# Mutating an antibody Fv against the ZCWPW1 PWWP domain

Our target was the PWWP domain of human zinc finger CW-type PWWP domain protein 1: PGSIIWAKQYGYPWWPGMIESDPDLGEYFLFTSHLDSLPSKYHVTFFGETVSRAWIPVNMLKNFQEL

We began with this Fv, its heavy and light chains each numbered sequentially: VH: QVQLVQSGAEVKKPGSSVKVSCKASGYTDDDFADNWVRQAPGQGLEYLGIIIPGFDNINYNEKFKGRVTITADKSTSTAYMELSSLRSEDTAVYYCARRNINYRGSRGSGPVWGQGTMVTVSS VL: DVVMTQSPLSLPVTLGQPASISCRSSQSLVDSDGNNRLYWFQQRPGQSPRRLIYQASNRDSGVPDRFSGSGSGTDFTLKISRVEAEDVGVYYCMQNLQKNRTFGQGTKLEIK

Here is the predicted structure of the unmutated complex.
């Protein structure tokens, strides 16, 4: 939570955002299975002219320093 | 624009089960969160539970644990709520409320609600 | 479960006058991000509920600016600055701090 990251969505370039809770679900992370040690998706609030949000697959996230 | 269509009204006898469906028009292959809420005649709202199909995220109101089962079919964008061992106090309008998970959206875009399904339990 | 208590339960209001609805929770609704997990819903007669306010004070898209939410912790208020005829209905607060979301009893707003 609160980490700054780069995220990729289909149809968008890599874009910076922050890990925050979903305002409806209240979750930061989603796991495909209770047996998984890491989440499969993270909730991201994107920086920019219009604040937006999305759930992003873990393989489409990078630490802020990596880009 | 997403619309949610729920199955039609039902009249049930005590001790039986009911299964209410909730289908999004025009959606396929999208991840979603589906919430269920009920409202007895002249009464307030009561939360039943939530499912996020494809993820380890299904939670029920403990009051109904063991009697309520929420399921979904992602291929048809349909969620179901089944309530067993029906009692007269289960007479209510049952609503689904759904939000698409995958779409990039504003923080102020809340869930879409179905039209409600009246379930009447009487002997 | 978190108990949500609304007052008043019945609220007759003259058109054009302000209205205020109180919601109190049995425990703090502040999450680890500092957000209040408190939501306001409106249900017009014969309709499905709709969300008006998320996280205590933020209006959903399309909600008129005469609606405002305030409060933190355990005490929250929904205000309507000037009641209009279409505001008739029942208003519910809800918490989603706990997985088992709970609603207040509802406040029926009527034009007198």
């Amino acid at each position: 939570p609160g980490s700054i990251i780069w995220a990729k969505q289909y149809g968008y370039p890599w874009w910076p955002g922050m890990i925050e809770s979903d305002p409806d679900l209240g979750e930061y992370f989603l796991f495909t299975s209770h047996l998984d040690s890491l989440p499969s998706k993270y909730h991201v609030t994107f920086f920019g002219e219009t604040v937006s949000r999305a759930w992003i697959p873990v393989n489409m996230l990078k630490n802020f320093q990596e880009l | 624009q997403v619309q949610l269509v729920q199955s039609g009204a039902e009249v049930k006898k005590p001790g039986s089960s009911v299964k209410v469906s909730c289908k999004a028009s025009g959606y396929t292959d999208d991840d979603f969160a589906d919430n269920w809420v009920r409202q007895a005649p002249g009464q307030g709202l009561e939360y039943l539970g939530i499912i996020i199909p494809g993820f380890d995220n299904i939670n029920y109101n403990e009051k109904f644990k063991g009697r309520v089962t929420i399921t979904a079919d992602k291929s048809t964008s349909t969620a179901y709520m089944e309530l067993s061992s029906l009692r007269s106090e289960d007479t209510a309008v049952y609503y689904c409320a759904r939000r698409n998970i995958n779409y990039r959206g504003s923080r102020g875009s809340g869930p879409v609600w179905g039209q409600g399904t009246m379930v009447t339990v009487s002997s | 479960d978190v108990v949500m208590t609304q007052s008043p339960l019945s609220l007759p209001v003259t058109l054009g006058q302000p209205a205020s609805i109180s919601c109190r929770s049995s425990q703090s609704l502040v999450d680890s991000d500092g957000n209040n997990r408190l939501y306001w819903f409106q249900q017009r007669p014969g309709q499905s509920p709709r969300r008006l306010i998320y996280q205590a004070s933020n209006r959903d898209s399309g909600v008129p600016d005469r609606f405002s939410g305030s409060g933190s912790g355990t005490d929250f208020t929904l205000k309507i600055s000037r009641v209009e005829a279409e505001d008739v209905g029942v208003y519910y607060c809800m918490q989603n701090l706990q997985k088992n979301r709970t609603f207040g009893q509802g406040t029926k707003l009527e034009i007198k």

Every structure and binding outcome here came from prediction, not measurement.

## Heavy G to V at position 105

In CDR-H3, heavy G105 shared a backbone hydrogen bond with target R53. After mutation to valine, predicted affinity was level with the parent sequence, our best design so far. Valine kept the bond and leaned against R53, so there was apparently room for a side chain, but little reward.

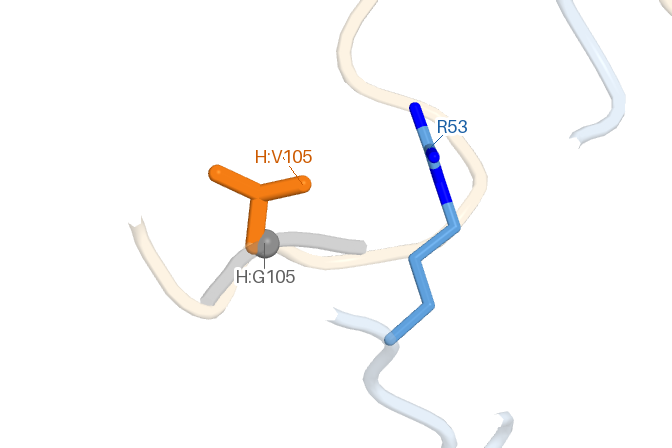
Heavy G to V at position 105 beside target R53, with the old residue gray, the new orange and the target blue. The close-ups each come from a single predicted structure, whose polar contacts are dashed; only those that persist from model to model count as bonds in the text.

## Heavy R to Q at position 104

Next door, heavy R104 lay against target Q9, Y12, F46 and A54 and hydrogen-bonded to S52. With glutamine, the modelled association seemed to hold. It touched target Q9 and Y10 and bonded to the Y10 backbone, perhaps offsetting the lost contacts.

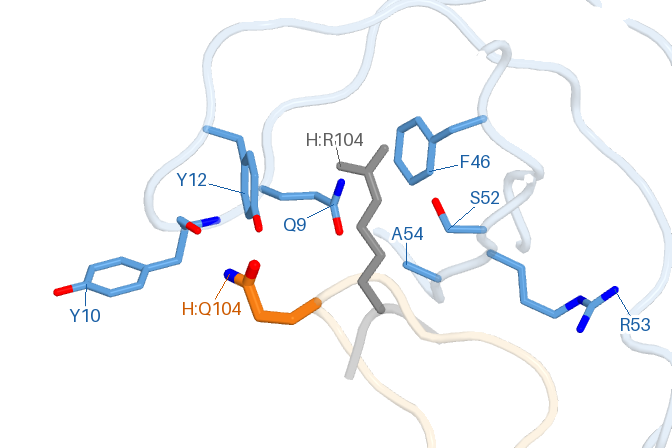
Heavy R to Q at position 104, with target Q9, Y10, Y12 and F46.

## Heavy I to L at position 101

Heavy I101, also in CDR-H3, rested on target W55. Leucine was predicted to make a better binder, and this mutant became the parent sequence. It kept that contact and added a backbone hydrogen bond with W55. Moving the side chain's branch outward may have let the loop settle against the target strand.

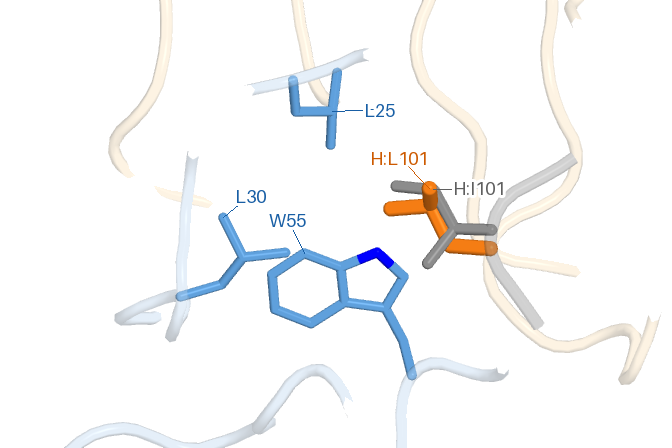
Heavy I to L at position 101, with target L25, L30 and W55.

## Heavy L to V at position 101

That leucine, touching target W55 and bonded to its backbone, next became valine. The mutant showed a large loss in predicted affinity, so leucine stayed. No reliable pose emerged to explain why. Valine branches early like isoleucine but is shorter, so it may have lacked the reach.

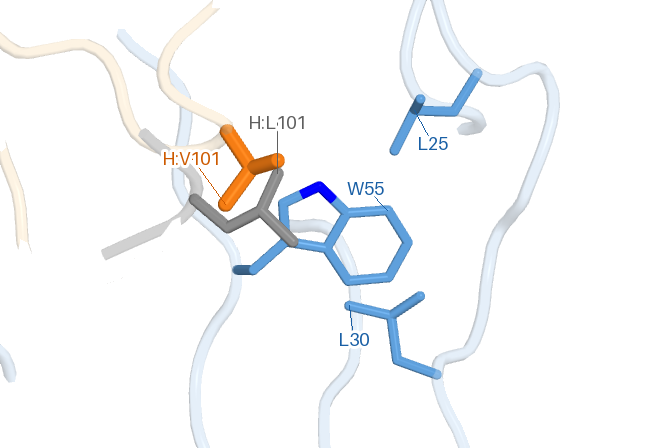
Heavy L to V at position 101, with target L25, L30 and W55.

## Heavy G to Y at position 54

Over in CDR-H2, heavy G54 only grazed target T32. With tyrosine, the computed association seemed to hold. The ring met target T32 and K41, but the pose shifted and heavy D56 lost its backbone bond to target F31. Gains and losses plausibly cancelled.

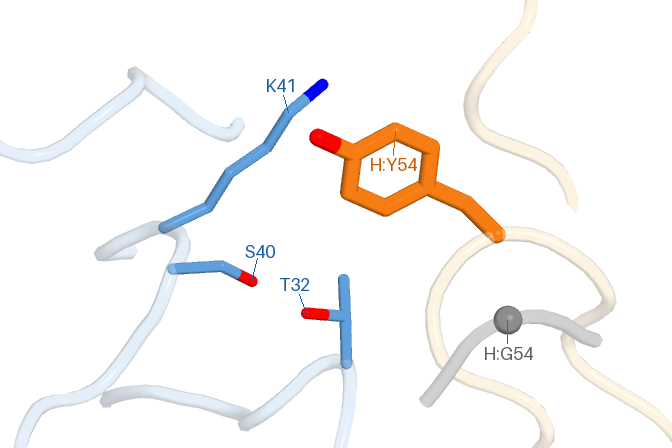
Heavy G to Y at position 54, with target T32, S40 and K41.

## Heavy N to Y at position 57

In the same loop, heavy N57 brushed target E27 and L30. Tyrosine was predicted to make a slightly better binder, and it joined heavy L101 in the parent sequence. Its ring lay across target L25, E27 and L30, probably burying more nonpolar surface. CDR-H3 also adjusted: heavy N102 replaced heavy L101 in bonding to the target W55 backbone.

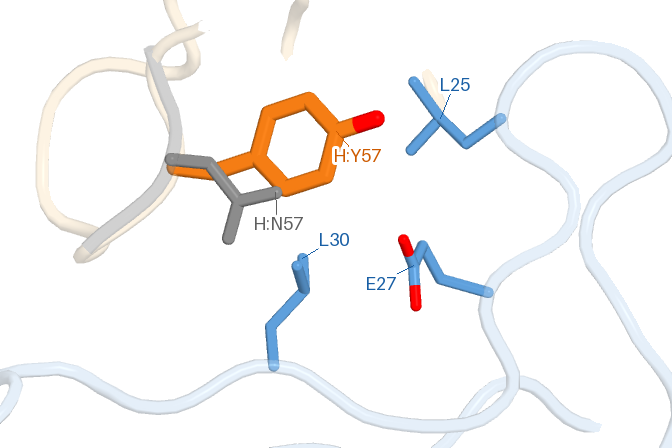
Heavy N to Y at position 57, with target L25, E27 and L30.

## Heavy F to M at position 55

Nearby, heavy F55 nestled against target L30, F31 and K41. After mutation to methionine, predicted affinity matched the parent sequence. Methionine lost F31 but still reached L30 and K41, suggesting that a long nonpolar chain could stand in for the ring.

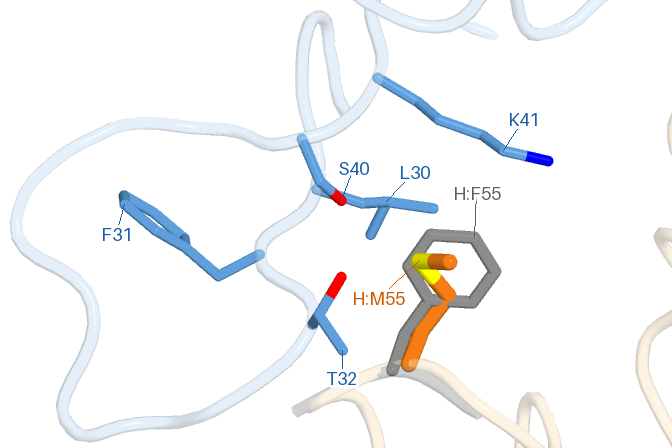
Heavy F to M at position 55, with target L30, F31 and K41.

## Heavy I to L at position 52

Heavy I52 in CDR-H2 touched target L25 and L30. With leucine, the modelled association seemed steady. It met the same residues, so this greasy patch apparently accepted either shape.

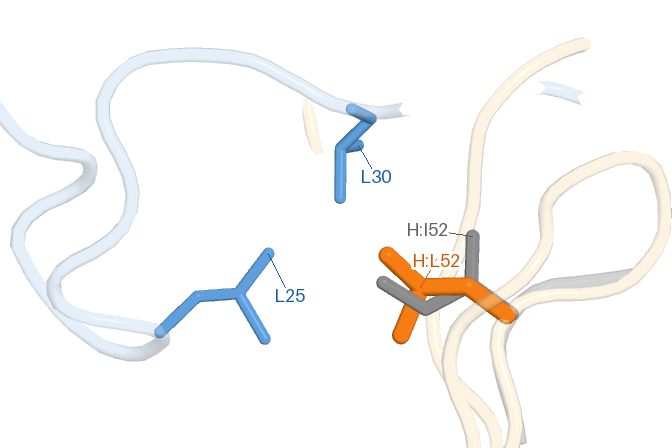
Heavy I to L at position 52, with target L25 and L30.

## Heavy D to V at position 56

Heavy D56 in CDR-H2 paired its backbone with target F31 and T32, touched S33 and H34, and bonded to the H34 backbone. Valine was predicted to leave binding about unchanged. It kept the F31 bond and lay along target F31, T32 and S33, perhaps trading polar contacts for packing.

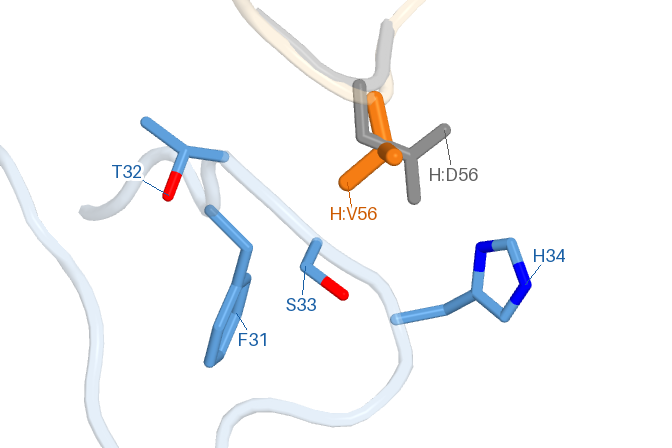
Heavy D to V at position 56, with target F31 through H34.

## Heavy S to Y at position 106

Back in CDR-H3, heavy S106 scarcely reached target T50. After mutation to tyrosine, computed affinity was on a par with the parent sequence. Even this large ring only skimmed target T50 and V51, probably burying too little to matter.

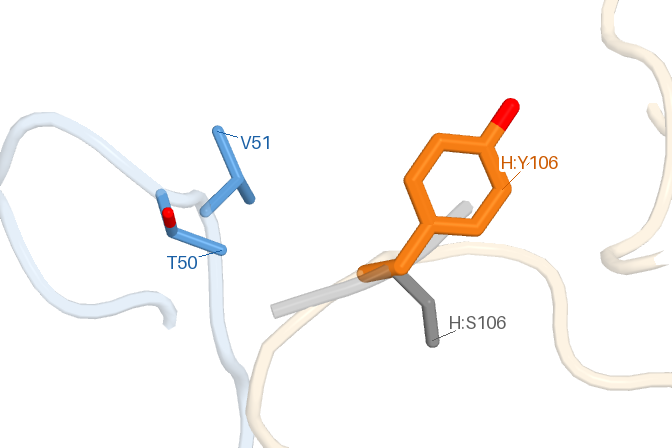
Heavy S to Y at position 106, with target T50 and V51.

## Heavy Y to G at position 103

Heavy Y103 in CDR-H3 held target R53 through backbone pairing, further hydrogen bonding and packing. With glycine, the predicted association seemed to hold. Glycine hardly met target Q9, R53 and A54, but heavy L101 regained its backbone bond with target W55, so the loop may have compensated.

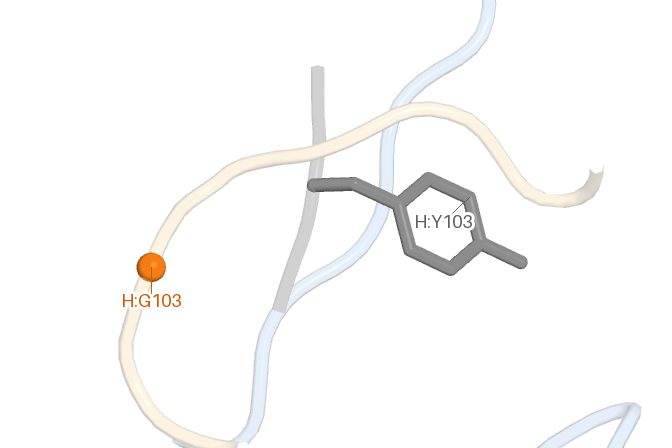
Heavy Y to G at position 103, with the old binder laid onto the new pose.

## Heavy N to T at position 102

The neighbouring heavy N102 touched target A54 and bonded to the W55 backbone. Threonine was predicted to make an equivalent binder. Its backbone bonded to target Q9 instead, while heavy R104 reached target F46 and A54. The loop seemed to have several comparable arrangements.

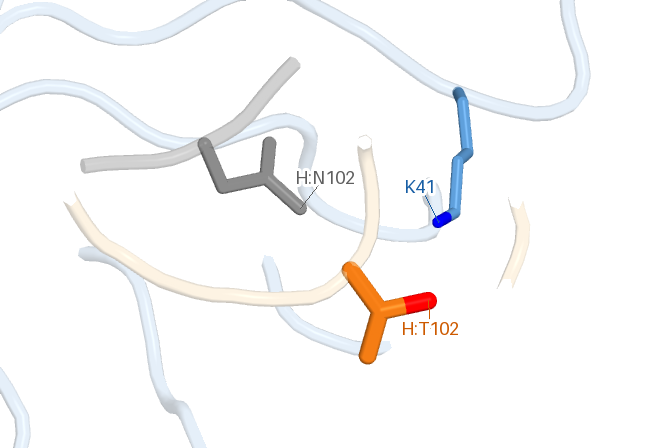
Heavy N to T at position 102, with target K41 and the old binder laid onto the new pose.

## Heavy F to A at position 55

Heavy F55, still against target L30, F31 and K41, now became alanine. This mutant showed a loss in predicted affinity relative to the parent sequence. Alanine reached only L30. Since methionine had been tolerated, the likely need was nonpolar bulk rather than aromaticity.

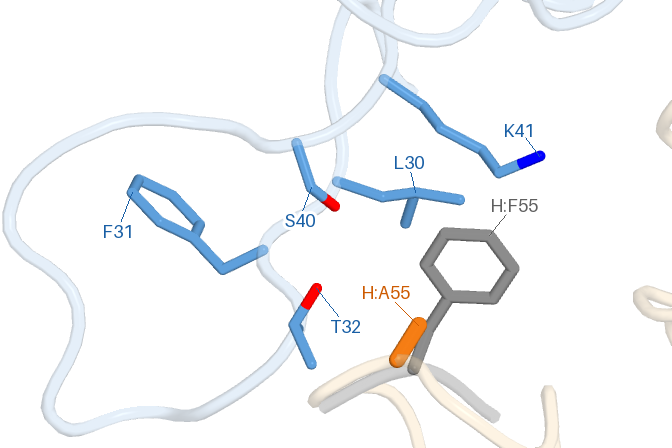
Heavy F to A at position 55, with target L30, F31 and K41.

## Heavy Y to S at position 103

Here serine replaced heavy Y103, the partner of target R53. The modelled association seemed unaffected. Serine made only glancing contact with target R53 and A54. As with glycine, the bond between heavy L101 and target W55 returned, possibly making up the difference.

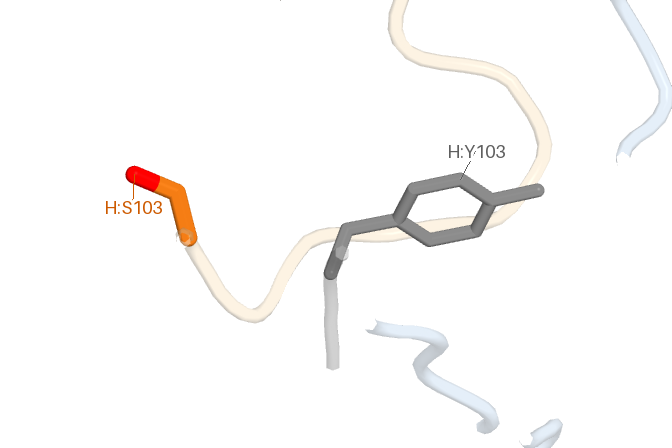
Heavy Y to S at position 103, with the old binder laid onto the new pose.

## Light R to K at position 37

In CDR-L1, light R37 hydrogen-bonded to the backbone of target D24. Lysine was predicted to leave binding much the same. It bonded to the backbone of target P23 instead, suggesting that either positive donor suited this acidic loop.

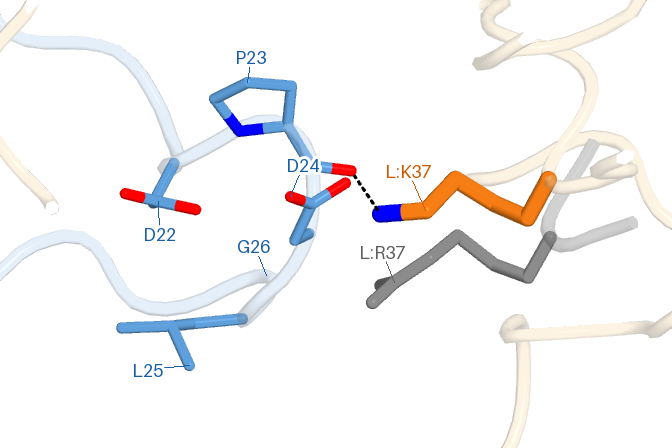
Light R to K at position 37, with target D22 through G26.

## Heavy Y to Q at position 103

Heavy Y103, lying against target R53 and hydrogen-bonded to it, became glutamine. This mutant showed a gain in predicted affinity and became the parent sequence. Glutamine kept the same kinds of contact, and the heavy L101 backbone also bonded to R53. A flexible polar chain, longer than serine and slimmer than tyrosine, may have fitted better, though the contacts only partly explained the gain.

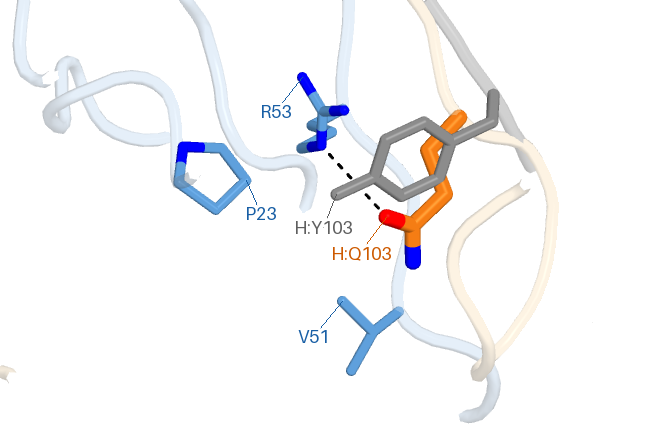
Heavy Y to Q at position 103, with target P23, V51 and R53.

## The resulting design

The best design carried three heavy-chain mutations: N to Y at position 57, I to L at position 101 and Y to Q at position 103. It was predicted to bind far better than the starting Fv, with moderate confidence in the modelled interface.

Its sequence was: VH: QVQLVQSGAEVKKPGSSVKVSCKASGYTDDDFADNWVRQAPGQGLEYLGIIIPGFDYINYNEKFKGRVTITADKSTSTAYMELSSLRSEDTAVYYCARRNLNQRGSRGSGPVWGQGTMVTVSS VL: DVVMTQSPLSLPVTLGQPASISCRSSQSLVDSDGNNRLYWFQQRPGQSPRRLIYQASNRDSGVPDRFSGSGSGTDFTLKISRVEAEDVGVYYCMQNLQKNRTFGQGTKLEIK

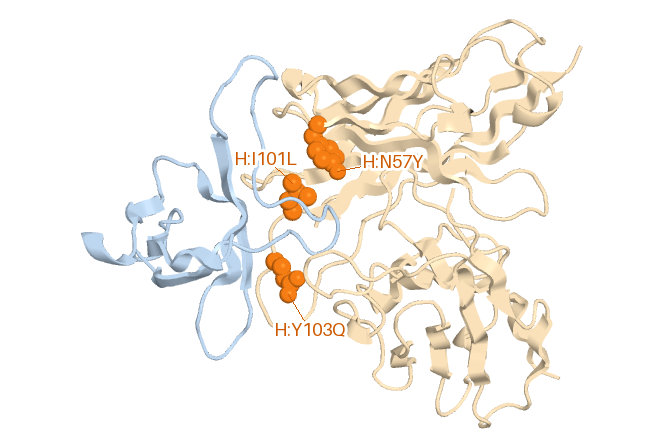
The final complex, with the target pale blue, the binder pale orange and the mutated side chains as orange spheres.

## What this target wanted

The predictions favored nonpolar cover over target L25 and L30. That meant isoleucine or leucine at heavy 52, a bulky phenylalanine or methionine at heavy 55 and, by a slight margin, tyrosine at heavy 57. Along the target strand from R53 to W55, they favored leucine at heavy 101 and glutamine at heavy 103, supported by backbone hydrogen bonds.

Charges framed these patches. Heavy D31 paired with target K41, heavy R99 with target D22 and D24, and light R101 with target D24, though no mutant tested those salt bridges.

Extra bulk at heavy 54, 105 or 106 brought no predicted benefit. What the predictions argued against was shrinking the nonpolar anchors, to alanine at heavy 55 and, above all, to valine at heavy 101.